Student: What is the target?

Tutor: It is a stage 0 sporulation protein A homolog from Halarsenatibacter silvermanii, possibly a single domain of it.

Student: The target sequence is: MLVIDDNSSARKISEEYLQAFGFRTELAVDGETVLEKMKEAETSYDLLLMDWKLPGINGLEAAQKIREEYAVQTRSEIILVSAFDREEIMTEPGSRYISDFLIKPFSPSSLFDTIMDVFGYSGRDIVQE

The starting binder, an antibody Fv, is: VH: EVQLVESGGGLVQPGGSLRLSCAASGFTSNKKVSHWVRQAPGKGLEWVGLIMTRLTVTIYDPKFQDRATISADNSKNTAYLQMNSLRAEDTAVYYCARQGKRSIEYWGQGTLVTVSS VL: DIQMTQSPSSLSASVGDRVTITCRASRDIDNRVNWYQQKPGKAPKVLIYYADNLEEGVPSRFSGSGSGTDYTLTISSLQPEDFATYYCLQRLLPPATFGQGTKVEIK

Backbone model:
């Protein structure tokens, strides 16, 4: 799991939640650092928990570069974290690269539910006759 | 039609092991969260743990952590529960279940494991 | 671990009665509670999720309410098919924990 947020308290809280769920975590403070980690990694991260508003390139721009430029990481799921609602985010070009959204402030249960949706069964996942 | 079918129950001796299977059909996605829940005869429901099958991430109730293993075979759409060092109090009906939206929604019929000498 | 204390452990009621079952969590669980019905020899069936949302296909006589640590399942007019055992489940954080159950019996 990679947590990307420029706020040190938010990063630490997210790390603590993910570690409590049994995930290994790494941290990054901005979009350029994320891209450096993607470039250096031999294996993909399973999940990126990425803030939309980052210094430098924003979280949606970073997601686009990850999907277009880093083949090893194309299987990573990206949860975009934002203070803005889902509808506002969906108007942005990079939103098609996002697996799901999580509105700040979020609880450990909201984070867990979102992970369960991204990696589990969500909605009507049933074969019809 | 969604179906979950448990198998592998039966009589085991104390100190032995169980290995249960949960075969799933009627699901269109390989993104799955599978749960194991048990119920001793005449007693309440008890959550054992889960697996996020794509991640191979497992979470257990701490009381089972050291002797239970949950696994999955995505090619067979099947989840497994292995428990070792069985005791009489492990006698229960074992259910597999699948996560729906915000709930443990889809349940199998259960398989009985009896631990008796 | 979050403990769920369910009450009563059993009750007797007649068809047409209003039935109330409560669960108290050992901490605030922010509406992360589901209610299940289980008939003898059958798997549990979800009735209510997120404290007060009725699962599709569940009769409207079932309702959920509460907040914080205290949650309630209500059956407004008990029917013959409602004689069963009911469980609450917290899903705030793993491990998920069930209440000990409430058996609803014919009076």
């Amino acid at each position: 799991m990679l947590v990307i947020d420029d706020n040190s308290s938010a990063r630490k809280i997210s790390e603590e939640y993910l570690q409590a769920f049994g995930f290994r975590t790494e941290l990054a403070v901005d979009g350029e650092t994320v891209l450096e980690k993607m470039k250096e990694a031999e294996t993909s991260y399973d999940l990126l928990l990425m803030d939309w508003k980052l210094p430098g390139i924003n979280g949606l721009e970073a997601a686009q570069k990850i999907r277009e430029e880093y083949a090893v990481q194309t299987r990573s799921e990206i949860i975009l974290v934002s203070a803005f609602d889902r509808e506002e985010i969906m108007t942005e070009p990079g939103s098609r690269y996002i697996s799901d959204f999580l509105i700040k402030p979020f609880s450990p249960s909201s984070l867990f539910d979102t992970i369960m949706d991204v990696f589990g069964y969500s909605g009507r996942d049933i074969v019809q006759e | 039609e969604v179906q979950l079918v448990e198998s592998g129950g039966g009589l085991v001796q104390p100190g032995g092991s169980l290995r249960l299977s949960c075969a799933a059909s009627g699901f269109t996605s390989n993104k799955k969260v599978s749960h194991w829940v048990r119920q001793a005869p005449g007693k309440g429901l008890e959550w054992v743990g889960l697996i996020m099958t794509r991640l191979t991430v497992t979470i257990y109730d701490p009381k089972f952590q050291d002797r239970a293993t949950i696994s999955a075979d995505n090619s067979k759409n099947t989840a497994y529960l292995q428990m070792n060092s069985l005791r009489a109090e492990d006698t229960a009906v074992y259910y597999c279940a699948r996560q729906g939206k915000r709930s443990i929604e889809y349940w199998g019929q259960g398989t009985l494991v009896t631990v008796s000498s | 671990d979050i403990q769920m204390t369910q009450s009563p452990s059993s009750l007797s009621a007649s068809v047409g009665d209003r039935v109330t079952i409560t669960c108290r969590a050992s901490r605030d669980i922010d509406n992360r509670v589901n209610w299940y019905q289980q008939k003898p020899g059958k798997a549990p069936k979800v009735l209510i999720y997120y404290a007060d949302n009725l699962e599709e296909g569940v009769p409207s006589r079932f309702s959920g309410s509460g907040s914080g640590t205290d949650y309630t399942l209500t059956i407004s007019s008990l029917q013959p098919e409602d004689f069963a055992t009911y469980y609450c489940l917290q899903r705030l954080l793993p491990p998920a924990t069930f209440g000990q159950g409430t058996k609803v019996e014919i009076k």

Where is the site?

Tutor: Numbering each chain sequentially, it covers the target's helical stretch from P108 to G120, along with F21, F23, D46, E77 and nearby loops. All structures and outcomes here are computed, and none is measured. Each round is compared with the parent, the best design so far.

Student: Is heavy-chain V33->Y + light-chain P94->A likely to make the binder stickier?

Tutor: No, likely far less sticky. In the parent, heavy-chain V33 rests against target M116 and G120, and light-chain P94 against F112. The variant cannot be placed reliably. Tyrosine may crowd the helix, or alanine may loosen a loop that proline stiffens, but the effects cannot be separated.

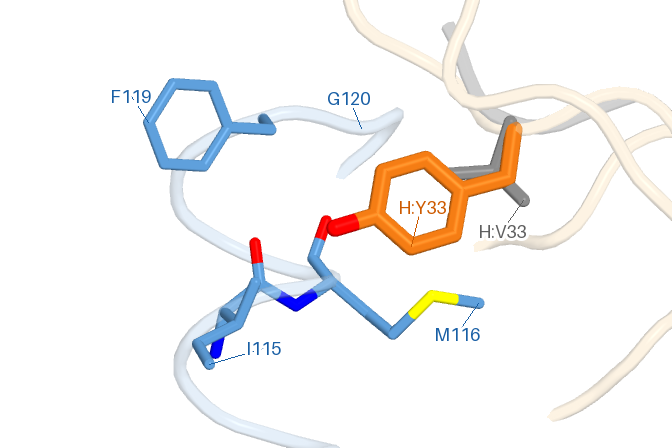
Heavy-chain V33->Y is laid onto the parent's pose near I115, M116, F119 and G120, with the old side chain gray, the new one orange and target residues blue. The close-ups each come from a single predicted structure, whose polar contacts are dashed; only those that persist from model to model count as bonds in the text.

Student: Is the interaction likely to be reinforced by heavy-chain Q99->N?

Tutor: No, likely undermined. Q99 lies against target M116, and with asparagine the binding position becomes uncertain. The amide is retained on a shorter side chain, so reach may matter here.

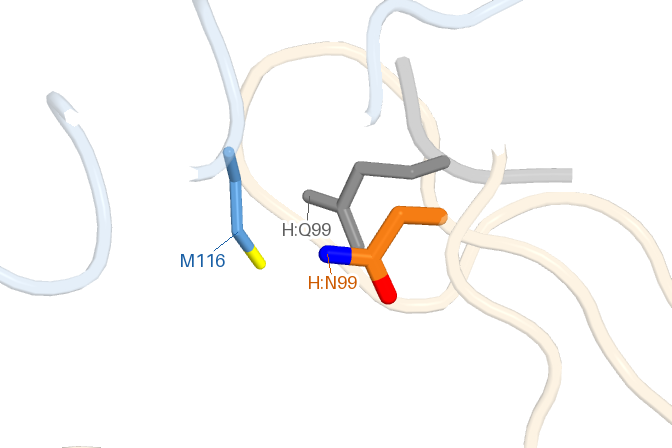
Heavy-chain Q99->N is shown beside target M116.

Student: Does the heavy-chain S29->N + light-chain R32->H variant still hold on as well?

Tutor: No, it is predicted to hold on far less well. Heavy-chain S29 only grazes target D125, and light-chain R32 grazes S109, S110 and D113. No dependable pose emerges for the variant. Losing positive charge near D113 could matter, but such faint contacts explain little.

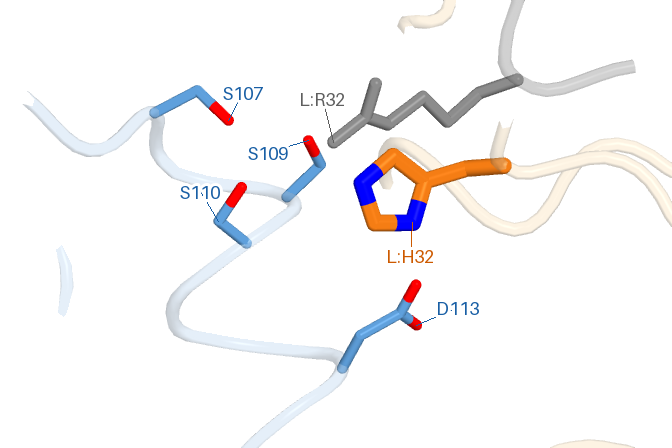
Light-chain R32->H is shown with target S107, S109, S110 and D113.

Student: Does heavy-chain V33->I + V57->H improve binding?

Tutor: Yes, greatly, in the prediction. Isoleucine keeps valine's contacts with target M116 and G120 and also reaches F119. Histidine keeps valine's contact with F23, adds G22 and hydrogen-bonds to the backbone of F21. Extra nonpolar surface and a polar anchor could both help, though neither mutation can be credited alone. This becomes the parent.

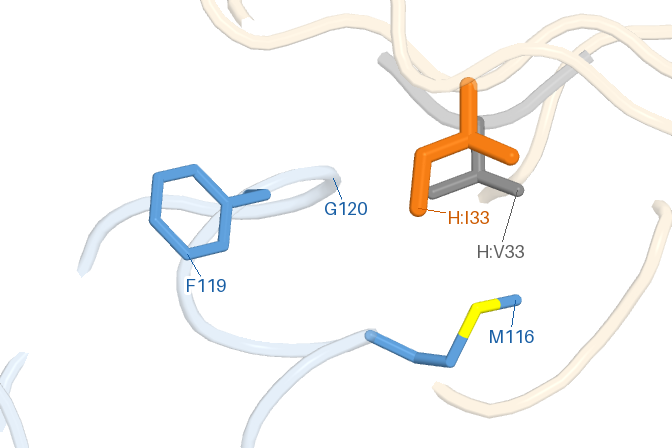
Heavy-chain V33->I is shown with target M116, F119 and G120.

Student: Is heavy-chain R54->V + I59->T likely to make it stickier?

Tutor: No, likely much less sticky. R54 forms a salt bridge with target E77, hydrogen-bonds to the R75 backbone and leans on F119, while I59 covers F112. Neither replacement keeps a stable contact, and valine cannot supply arginine's charge or side-chain hydrogen bonds. Heavy-chain L50 also loses M116, and M52 trades F23 for F112.

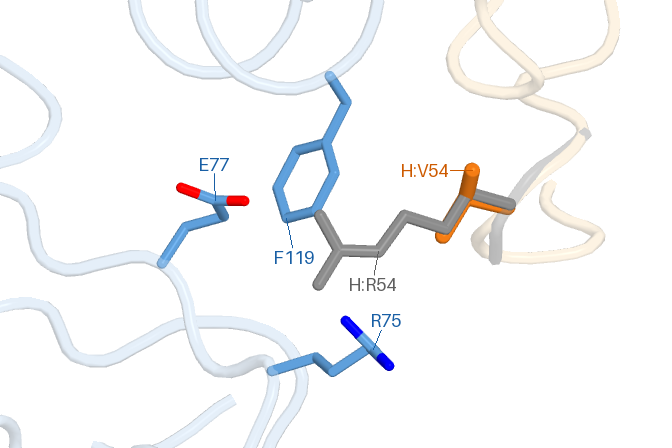
Heavy-chain R54->V is shown with target R75, E77 and F119.

Student: Is the interaction likely to be reinforced by heavy-chain L50->S?

Tutor: No, likely badly undermined. Leucine nestles against target M116, whereas small, polar serine makes no lasting contact. Light-chain L93 also loses P108 and S109, suggesting that this hydrophobic support helps seat both chains.

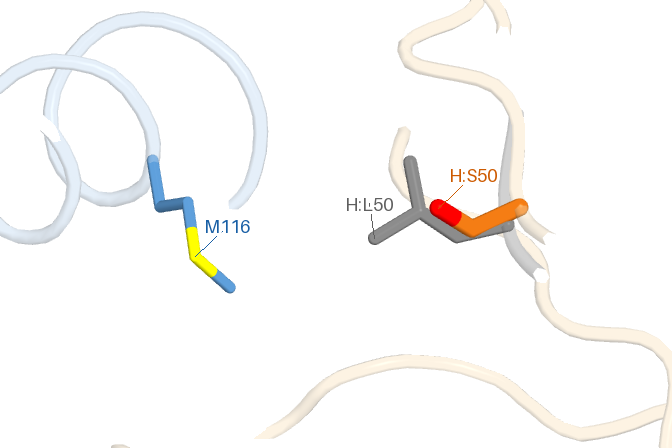
Heavy-chain L50->S is shown beside target M116.

Student: Does the heavy-chain Q99->W variant hold on as well?

Tutor: Yes, and it is predicted to hold on better. In this parent, glutamine only brushes target M116 and G120. Tryptophan settles against M116, and heavy-chain M52 gains F112. A broad ring plausibly suits methionine's nonpolar side chain, which also fits the poor result with shorter asparagine. W99 is carried forward.

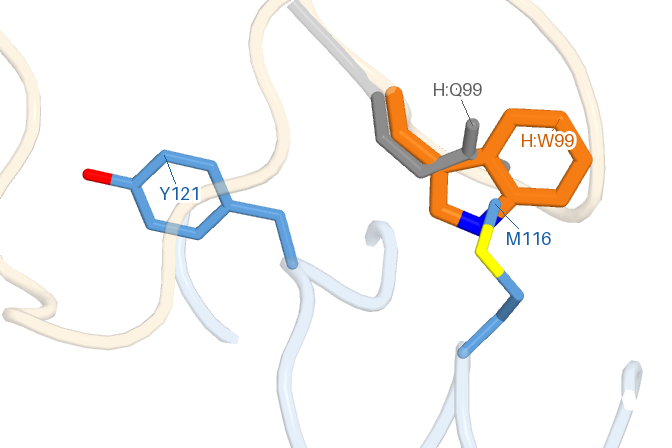
Heavy-chain Q99->W is shown with target M116 and Y121.

Student: Does heavy-chain I33->Y + R102->H improve binding?

Tutor: No, predicted binding is far worse. I33 fits against target M116, F119 and G120, and R102 forms a salt bridge with D117. The variant has no trustworthy placement. Tyrosine again may be too bulky, but mostly uncharged histidine is also a poor partner for aspartate, so either could be responsible.

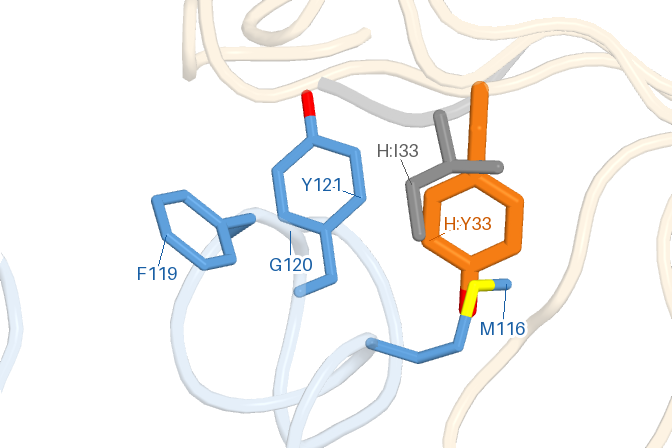
Heavy-chain I33->Y is shown with target M116, F119, G120 and Y121.

Student: Is heavy-chain M52->L likely to make it stickier?

Tutor: No, likely about unchanged. Methionine touches target F23, F112 and I115. Leucine keeps only F23, and heavy-chain L55 loses its own contact with that ring. The contacts don't explain why this costs so little, though both side chains are hydrophobic and similar in size. The parent keeps M52.

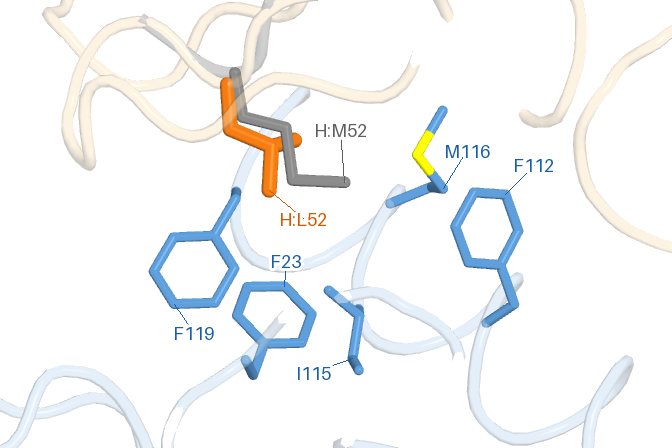
Heavy-chain M52->L is shown with target F23, F112, I115, M116 and F119.

Student: Is the interaction likely to be reinforced by light-chain R91->Y?

Tutor: No, likely severely undermined. Arginine forms a salt bridge with target D113, which neutral tyrosine merely skims. Heavy-chain M52 also loses F112. With only one mutation involved, this is good evidence that the position favors a positive charge.

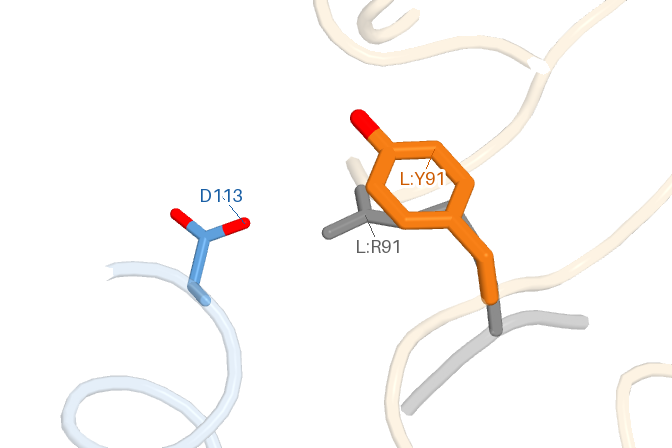
Light-chain R91->Y is shown beside target D113.

Student: Does the heavy-chain L55->F variant hold on as well?

Tutor: No, it is expected to hold on less well. Phenylalanine meets the same target residues as leucine, F23, D46 and F119, while heavy-chain M52 loses F112. The larger ring may disturb the local fit without adding a partner.

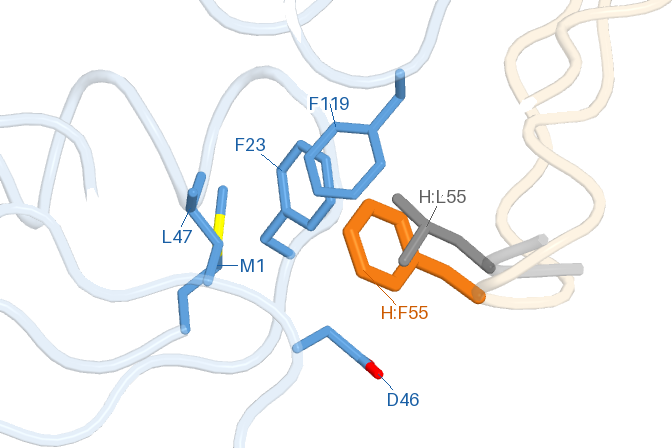
Heavy-chain L55->F is shown with target M1, F23, D46, L47 and F119.

Student: Does heavy-chain L55->I improve binding?

Tutor: Yes, according to the prediction. Isoleucine keeps target D46 and F119 but gives up F23. Heavy-chain M52 shifts from F112 to F119, and R54 loses F119. These contacts don't readily explain the gain, though isoleucine's branching may fit better than either leucine or a ring. I55 joins the parent.

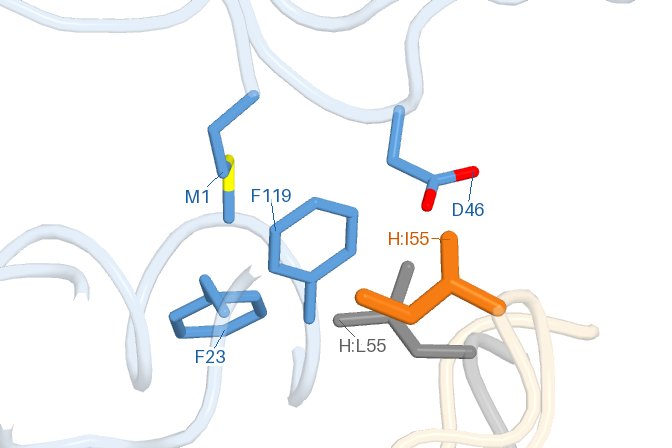
Heavy-chain L55->I is shown with target M1, F23, D46 and F119.

Student: Is heavy-chain I59->T by itself likely to make it stickier?

Tutor: No, likely less sticky. Isoleucine covers target F112, whereas threonine only brushes F21, and heavy-chain M52 loses F23. A smaller, more polar side chain probably serves that aromatic surface poorly. The drop is milder than with R54->V included, hinting that R54 matters too, although the parents differ.

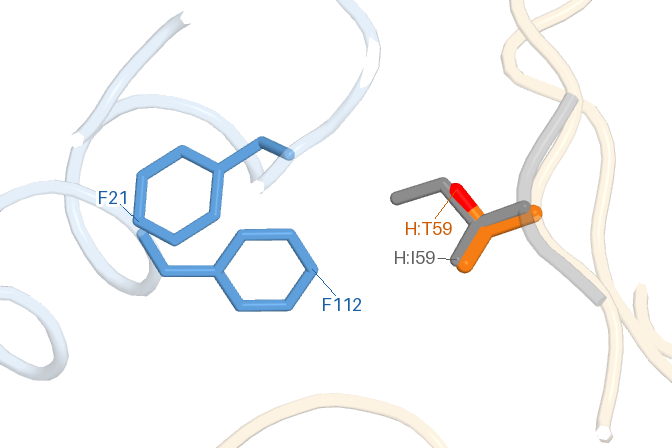
Heavy-chain I59->T is shown with target F21 and F112.

Student: Is the interaction likely to be reinforced by light-chain R32->Y + R91->Y?

Tutor: No, likely heavily undermined. In this parent, both arginines form salt bridges with target D113. Y32 lies against S109 and D113, and Y91 grazes F112 and D113, but neither offers a charge. Light-chain P94 gains F21, while heavy-chain R102 loses its salt bridge with D117. R91->Y was already very costly alone, so the share due to R32->Y is unclear.

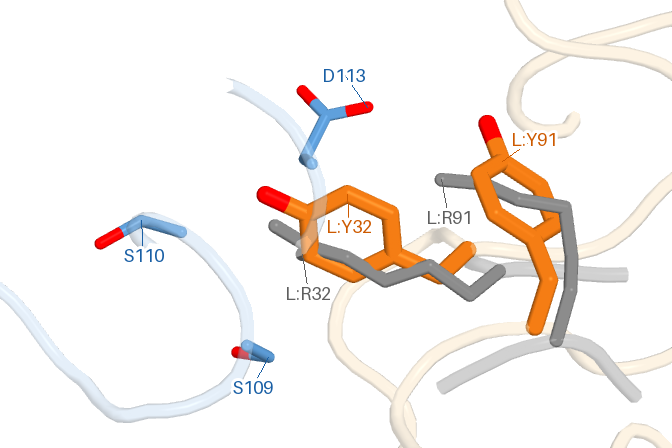
Light-chain R32->Y + R91->Y is shown with target S109, S110 and D113.

Student: Does the light-chain R32->V + E55->Y variant hold on as well?

Tutor: No, its predicted hold is far weaker. Valine touches target S109 but gives up the D113 salt bridge, and light-chain position 55 has no persistent contact before or after. Heavy-chain K31 gains F119, and hydrogen bonds form from heavy-chain W99 to D117 and light-chain Y50 to D113. However, heavy-chain M52 loses I115, light-chain L92 loses S109, and light-chain L93 loses P108. The missing charge is a plausible cause, though E55->Y could act indirectly.

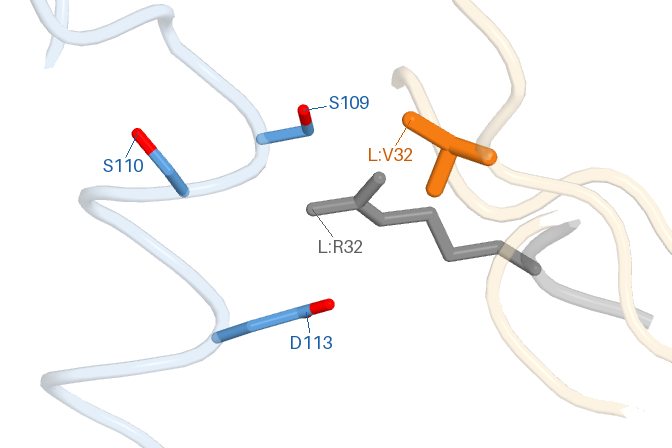
Light-chain R32->V is shown with target S109, S110 and D113.

Student: Which design is best overall?

Tutor: The one carrying heavy-chain V33->I + L55->I + V57->H + Q99->W. It has a confidently modelled interface and is predicted to bind far better than the start.

Its sequence is: VH: EVQLVESGGGLVQPGGSLRLSCAASGFTSNKKISHWVRQAPGKGLEWVGLIMTRITHTIYDPKFQDRATISADNSKNTAYLQMNSLRAEDTAVYYCARWGKRSIEYWGQGTLVTVSS VL: DIQMTQSPSSLSASVGDRVTITCRASRDIDNRVNWYQQKPGKAPKVLIYYADNLEEGVPSRFSGSGSGTDYTLTISSLQPEDFATYYCLQRLLPPATFGQGTKVEIK

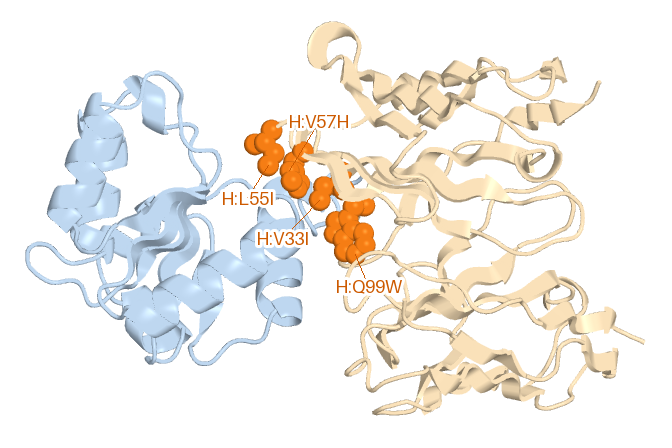
The whole final complex is shown with the target pale blue, the binder pale orange and the side chains that differ from the start as orange spheres.

Student: So what does this target want from a binder?

Tutor: The predictions favor well-fitted hydrophobic side chains with positive charges around them. Heavy-chain I33, L50 and W99 surround target M116, heavy-chain I33, M52 and I55 meet F119, and heavy-chain I59 and light-chain P94 cover F112. Heavy-chain H57 offers a hydrogen bond to the F21 backbone, and position 52 tolerates leucine.

The target's acidic residues pair with arginines: D113 with light-chain R91 and R32, D117 with heavy-chain R102, and E77 with heavy-chain R54. The evidence is firmest for R91, since the others change only alongside another mutation.

The predictions disfavor removing those charges or putting small polar residues at heavy-chain 50, 59 or 99. Aromatic bulk depends on location: tryptophan is favored at heavy-chain 99, but phenylalanine at heavy-chain 55 is best avoided, and possibly tyrosine at heavy-chain 33 as well.